The starting design is a helical minibinder of 68 residues, set against a bacterial metal-binding protein. All the structures here are computed, and every verdict on binding is a prediction drawn from a modeled interface, with nothing measured.

Target sequence: MFLRFIRQAGAATLLALPLAASAAQPVIEVYKTEYCGCCKEWIKHLEANGFQVKAQNVANPSDYREKFGIPAEYGSCHTGRVGGYAVEGHVPAADIKRMLAEKPKARGLAVPGMPMGSPGMEGARKDPYEVLLVKDGGKTSVYKRYE

Starting binder: KRERLLRQLEYLMRRYREVPNFYYYFKPYIEEKGDDLSDEEEERLMRAMEREYEEMYRNYLKRLRRRQ

Predicted starting complex, target first:
């Protein structure tokens, strides 16, 4: 009688749940300088929203921005890469998740500059900003507007 | 060294007032590591601050022209 209960306790609980949790979100690669404080805060925002982040300190993040096809006028302090898409600047995690689900035909997303109130740029002031969808050929449309 | 670096950052913020938010880029690094830098490291950071402000300012100007 009691020997049969031992089989229930030992096998099922240990391995399945942690593996399922670890596969929830893709890895975002981030290229930044060692000097960038707001980049670290953006990375924390991504991690809080279920992304694993692989960050590299590089001399010129703009080289990666250019390589991934984001025009210089939309450049920011860091360049990200996820699921074949570029993520330039302080893009909210929710918009990255939506892009990955929708799989638009595009180069990626950009938030030009470092708008106050964007993720990693939290302070007393929130300024309006746009997340841009960067399409083939480098033209853009508004992907999400924050007021 | 930390105070000198912060004064340079304030100068650049006033000079490039159209892109003032670079303060949040450099300030945490300067506060954490500024007094631990060698003279050579301090000089590199001074040049990096100027280059990054100039690049962001150029990108801002490009965006202004596209709004035409």

The binder's second helix lays Y24, Y25, P28 and Y29 along the target's stretch from T33 to C38, while binder N21, F22 and Y24 meet the target's methionines M114, M116 and M121. The third helix reaches target Y35 with L45 and A48, then runs past target A72 and E73 with N59, K62, R63 and R66. This design is our running best to begin with.

## Positions 22 and 59

We start with F22->L/N59->Y. Binder F22 rests on target M114, and N59 lies against target A72, hydrogen bonding to its backbone. The sequence containing both mutations is predicted to bind the target far more loosely.

L22 still meets M114, but Y59 only grazes target E73, and binder M56, K62 and R63 lose packing. The bulky ring may dislodge the third helix, though we cannot separate the two mutations.

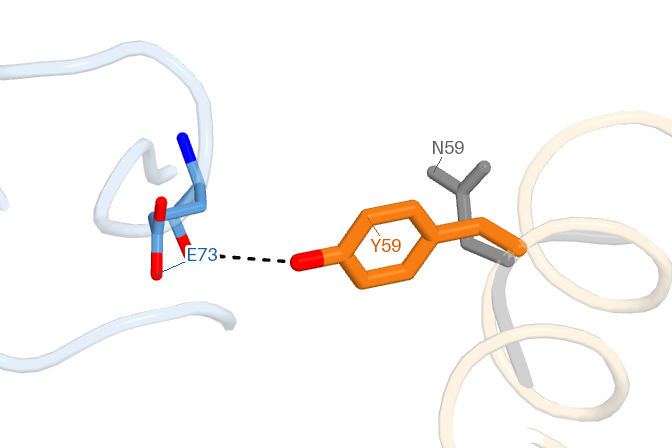
N59->Y near target E73, with the old binder laid onto the new pose, the old side chain gray, the new one orange and target residues blue. The close-ups each come from a single predicted structure, whose polar contacts are dashed; the description keeps to bonds found in a majority of the models.

## Leucine at 25

Take Y25->L. The binder's tyrosine hydrogen bonds to target T33, nestles among Y35, C36, C38, C77 and M114, and makes a backbone bond with G37. If you make this mutation, predicted binding goes down.

Leucine keeps most of that, but gives up T33 and C38. It may fit the pocket less well, although those losses need not be the cause.

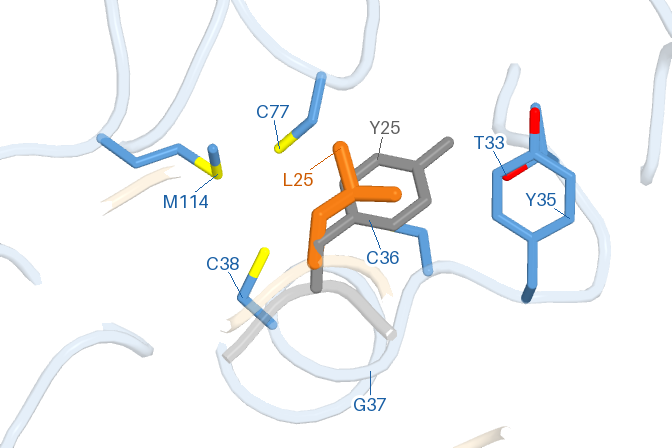
Y25->L among target T33, Y35, C36, C38, C77 and M114.

## Tryptophan at 22

F22->W enlarges the binder ring that sits on target M114. Here's what it does in the model: it lowers affinity.

Tryptophan keeps M114 and also reaches target C77. The extra contact brings no benefit, perhaps because the larger ring fits awkwardly.

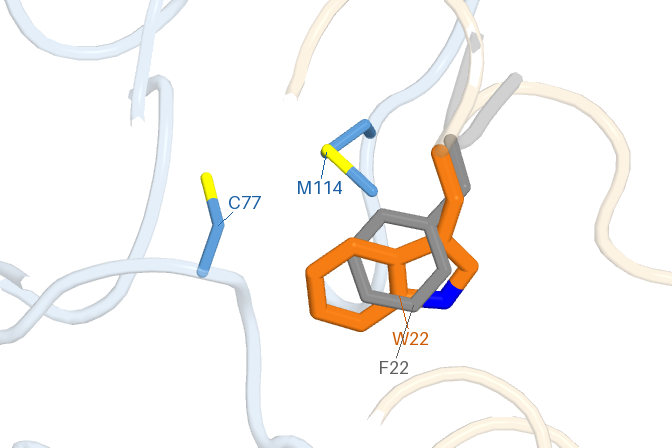
F22->W beside target C77 and M114.

## Tyrosine at 56

M56->Y replaces a binder methionine that leans on target S76. Versus the running best, it is predicted to bind about equally well.

The tyrosine shifts to target G113 and M114, hydrogen bonding to the latter's backbone, while binder Y25 loses touch with target C38. Gains and losses may cancel, and M56 stays.

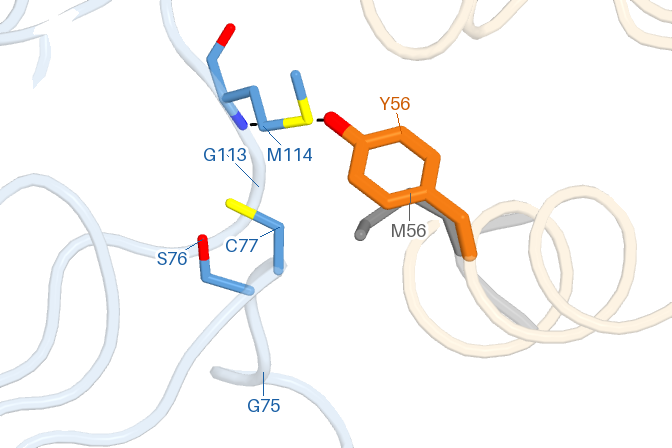
M56->Y near target S76, G113 and M114.

## Isoleucine at 25

Y25->I returns to the binder tyrosine lodged between target T33, Y35, the cysteines and M114. Next to the running best, this variant is predicted to bind about equally well.

Isoleucine touches the same residues as leucine did, also giving up T33 and C38, and in both variants binder E52 gains a hydrogen bond to target Y35. So the T33 bond looks dispensable. The shape of the side chain may matter, but the contacts do not settle it. We keep Y25.

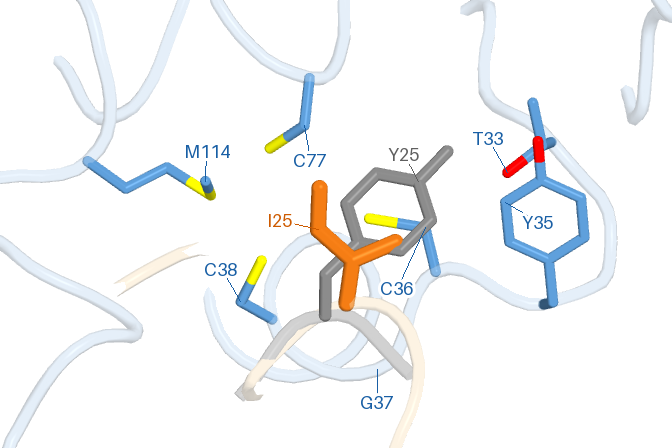
Y25->I among target T33, Y35, C36, C38, C77 and M114.

## Aspartate at 59

N59->D puts a charge where the binder's amide bonds to the backbone of target A72. The modeled complex holds together less tightly than the running best.

D59 finds no lasting partner, and binder M56, K62 and R63 lose contacts too. Aspartate cannot donate a side-chain hydrogen bond and may be repelled by target E73. Both replacements at 59 lose the A72 bond, suggesting it helps seat this helix.

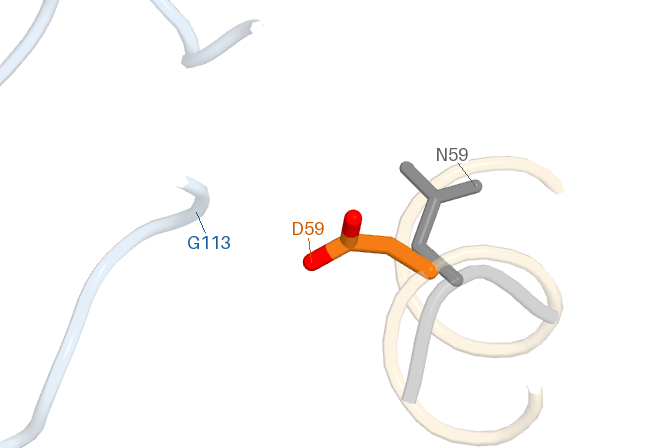
N59->D near target G113, with the old binder laid onto the new pose.

## Glutamine at 66

R66->Q removes a binder arginine that lies against target E73 and forms a salt bridge with it. The sequence containing this mutation is predicted to bind more tightly, and becomes the running best.

Glutamine stays against E73 and hydrogen bonds to both it and target Y74. Binder M56 also gains target G113, and N59 gains E73. A shorter, neutral side chain may let the helix settle closer, and an exposed salt bridge is often worth little.

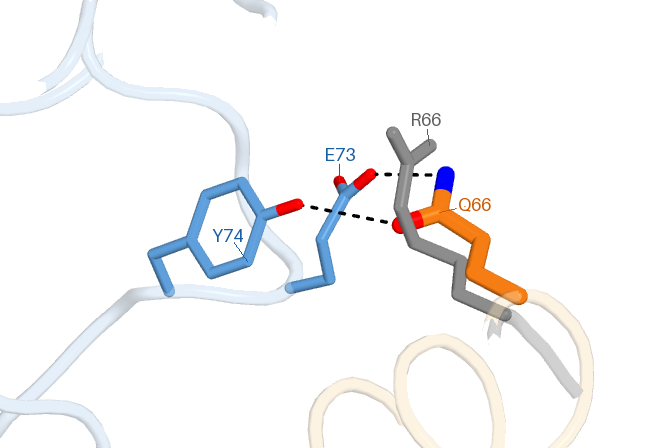
R66->Q beside target E73 and Y74.

## Tyrosine at 22

With Q66 carried forward, F22->Y adds a hydroxyl to the binder ring on target M114. Make this mutation and computed binding goes down.

The contact with M114 remains, so the contacts offer no explanation. Tyrosine and tryptophan both add bulk and a polar group, which this greasy spot may not accommodate.

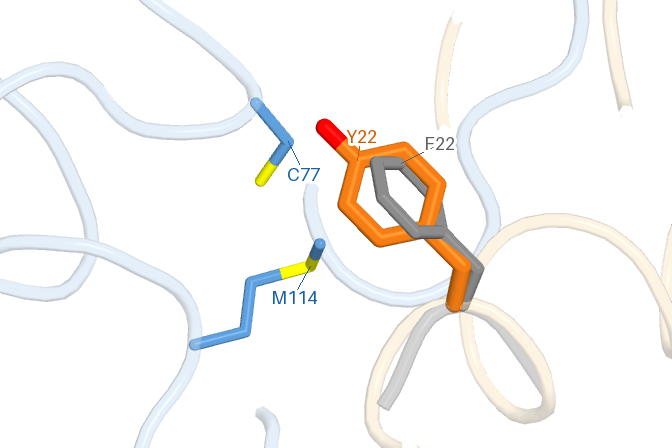
F22->Y beside target C77 and M114.

## Leucine at 28

P28->L changes the binder proline that sits against target G37. The predicted effect is to lower affinity.

Leucine still touches G37, but binder Y24 loses its backbone bond to target C38, and M56 and N59 lose their recent gains. Glycine lets a partner approach closely, and compact proline probably suits that better.

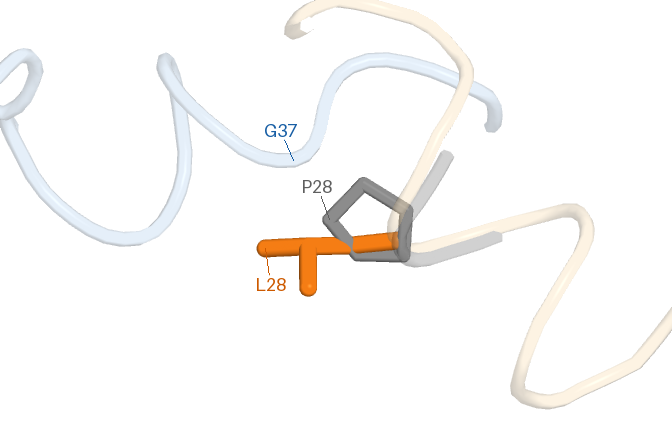
P28->L against target G37.

## Methionine at 52

In E52->M, the outgoing binder glutamate only brushes target T33. Versus the running best, the variant is predicted to bind far worse.

Methionine makes no persistent contact, and binder M56 slips off target G113. That hardly explains so large a drop, and it warns us that a lightly touching residue can still matter.

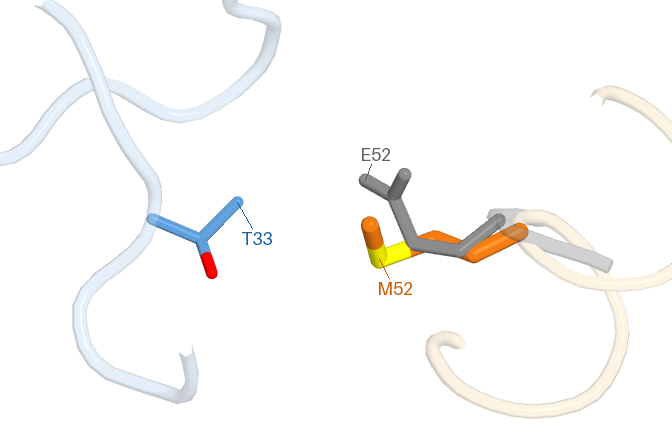
E52->M near target T33.

## Tryptophan at 63

R63->W replaces a binder arginine that touches target E73 and P112 and hydrogen bonds to the E73 backbone. Next to the running best, this variant is expected to bind worse.

Tryptophan lies against target Y74 and P112 but abandons E73, and binder N59 loses its bond to target A72. Added hydrophobic surface apparently cannot replace these polar links.

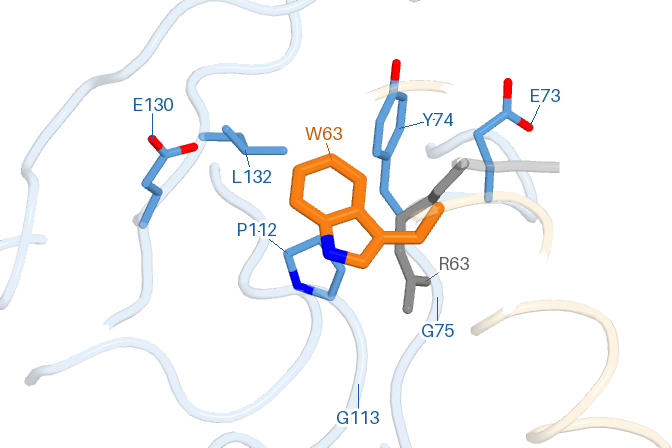
R63->W among target E73, Y74 and P112.

## Positions 22 and 25

F22->Y/Y25->H alters both the binder ring on target M114 and the one between target T33, Y35 and the cysteines. The predicted complex is less tight than the running best.

Y22 adds target C77, while H25 keeps the cysteines but loses T33 and Y35. Binder Y24 also loses its backbone bond to target C38. Since F22->Y is unfavorable alone, we cannot assign histidine's share.

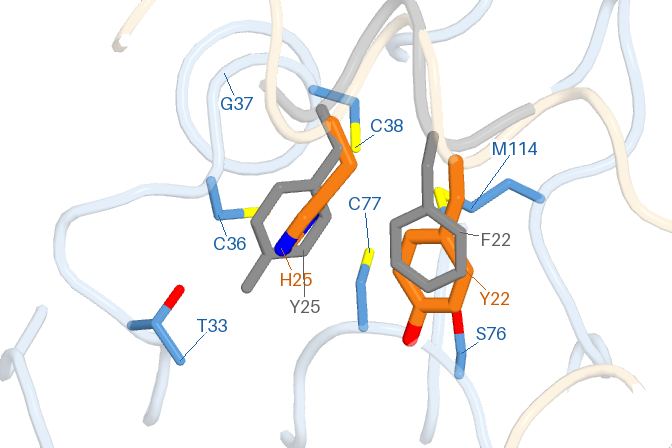
F22->Y/Y25->H near target T33, C36, C38, C77 and M114.

## Glutamate at 62

K62->E reverses the charge of a binder lysine resting on target E73. The sequence containing it is predicted to bind more loosely.

E62 still touches E73, now bringing negative charges together, and binder Y24, M56 and N59 each lose contact they had. Repulsion is the likely reason.

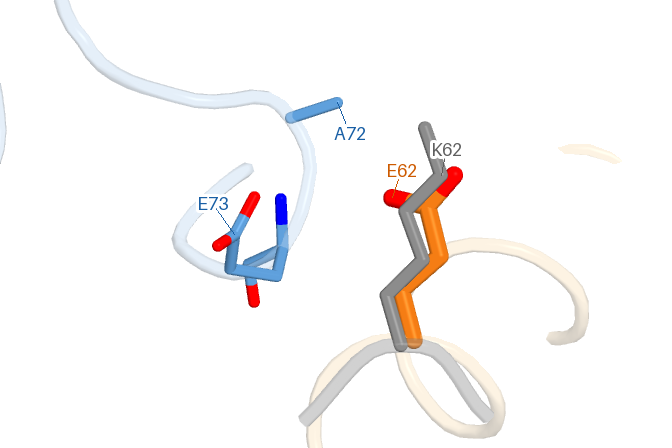
K62->E beside target A72 and E73.

## Positions 25 and 56

Y25->H/M56->Q changes the binder tyrosine in the cysteine-lined pocket and the methionine on target S76 and G113. If you make both mutations, predicted binding goes down.

H25 again loses target T33 and Y35, and Q56 merely skims target G75, S76 and G113. Both side chains are more polar, and either may weaken the packing.

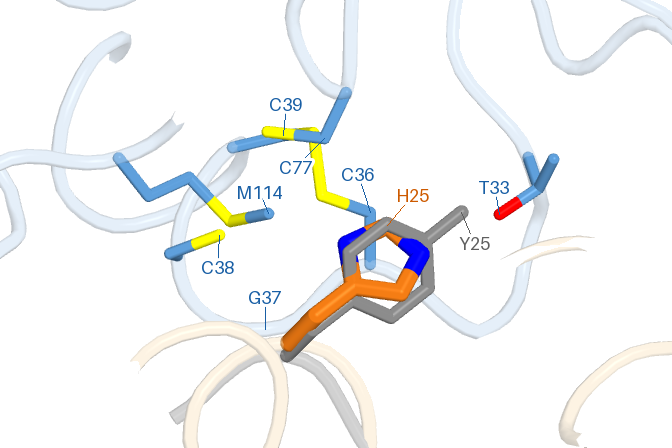
Y25->H among target T33, C36, C38, C77 and M114.

## Glutamate at 29

Y29->E replaces a binder tyrosine that covers target E34 and Y35 and hydrogen bonds to E34. Here's what the model says it does: it lowers affinity sharply.

Glutamate keeps Y35 and forms a salt bridge with target K40, but E34 is lost, and binder K33 now sits near the like-charged K40. The bridge seems a poor trade for the ring and its hydrogen bond.

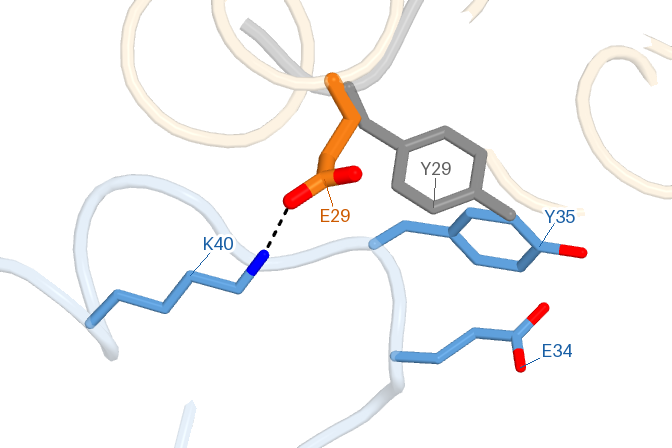
Y29->E near target E34, Y35 and K40.

## Positions 18 and 53

E18->P/Y53->F changes a binder loop residue and a third-helix residue, neither in regular contact with the target. Versus the running best, the pair is predicted to bind better, so both mutations carry forward.

The new residues make no regular contact either, and binder M56 even loses target G113, so the interface does not explain the gain. Proline might stiffen the loop, or phenylalanine might improve the binder's own packing, but neither is tested alone.

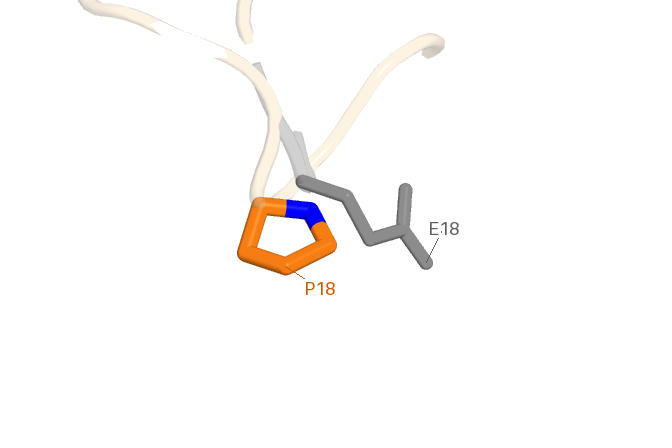
E18->P, with no target residue close enough to be drawn.

## Asparagine at 45

L45->N swaps out a binder leucine pressed against target Y35. Next to the running best, this variant is predicted to bind far worse.

Asparagine scarcely reaches Y35, and a hydrogen bond between binder E55 and target S62 disappears. The aromatic ring probably needs a hydrophobic partner here.

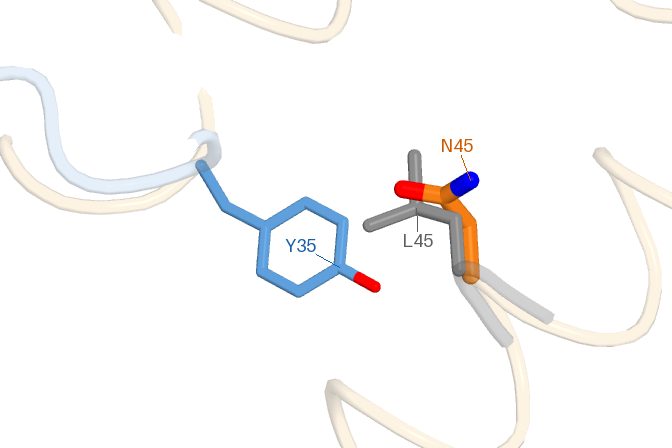
L45->N beside target Y35.

## Positions 22 and 25 on a new background

F22->Y/Y25->H comes up again, now with P18 and F53 present, replacing the binder rings on target M114 and in the cysteine-lined pocket. The modeled complex is far less tight than the running best.

This time H25 keeps target Y35, though it still loses T33, and Y22 stays on M114. Binder P28 leaves target G37, and E55 loses target S62. The pair is unfavorable on both backgrounds, perhaps because it disturbs how the second helix sits.

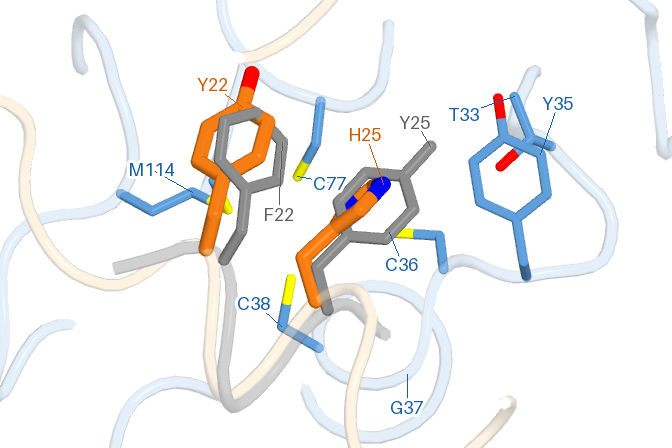
F22->Y/Y25->H near target T33, Y35, C36, C38, C77 and M114.

## Positions 29 and 63

Y29->R/R63->L replaces the binder tyrosine on target E34 and Y35, and the arginine on target E73 and P112. The sequence containing both is predicted to bind far more loosely.

R29 bonds to the E34 backbone but leaves Y35, while L63 touches only target Y74. Binder P28 also loses target G37. Both positions suffered when mutated separately, though to other residues, so both may contribute.

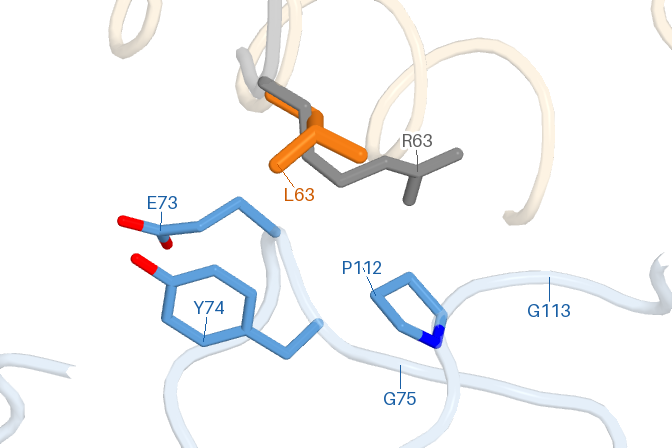
R63->L among target E73, Y74 and P112.

## What this target wants

The overall best carries E18->P/Y53->F/R66->Q. It is predicted to bind far better than the start, with a confidently modeled interface.

Final binder: KRERLLRQLEYLMRRYRPVPNFYYYFKPYIEEKGDDLSDEEEERLMRAMEREFEEMYRNYLKRLRQRQ

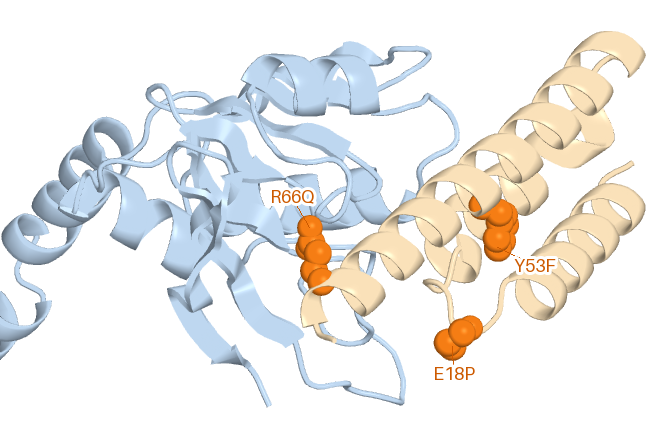
The final complex, with the target pale blue, the binder pale orange and the side chains that differ from the start as orange spheres.

The predictions favor a snug, largely hydrophobic fit around target Y35, the cysteines and M114. On the binder, that means phenylalanine at 22 rather than a larger or more polar ring, compact proline at 28, tyrosine at 29 and leucine at 45. Position 25 takes tyrosine or isoleucine, while leucine and every combination containing histidine fare worse. Position 56 accepts methionine or tyrosine.

Around target A72, E73 and Y74, the predictions favor well-placed hydrogen bond donors: binder N59, R63 and Q66, with K62 alongside. They argue against acids at 59 or 62 and hydrophobic replacements at 63. They also favor keeping binder E52 and the P18/F53 pair, for reasons the contacts do not reveal. A new contact or salt bridge, on its own, is no promise of better predicted binding.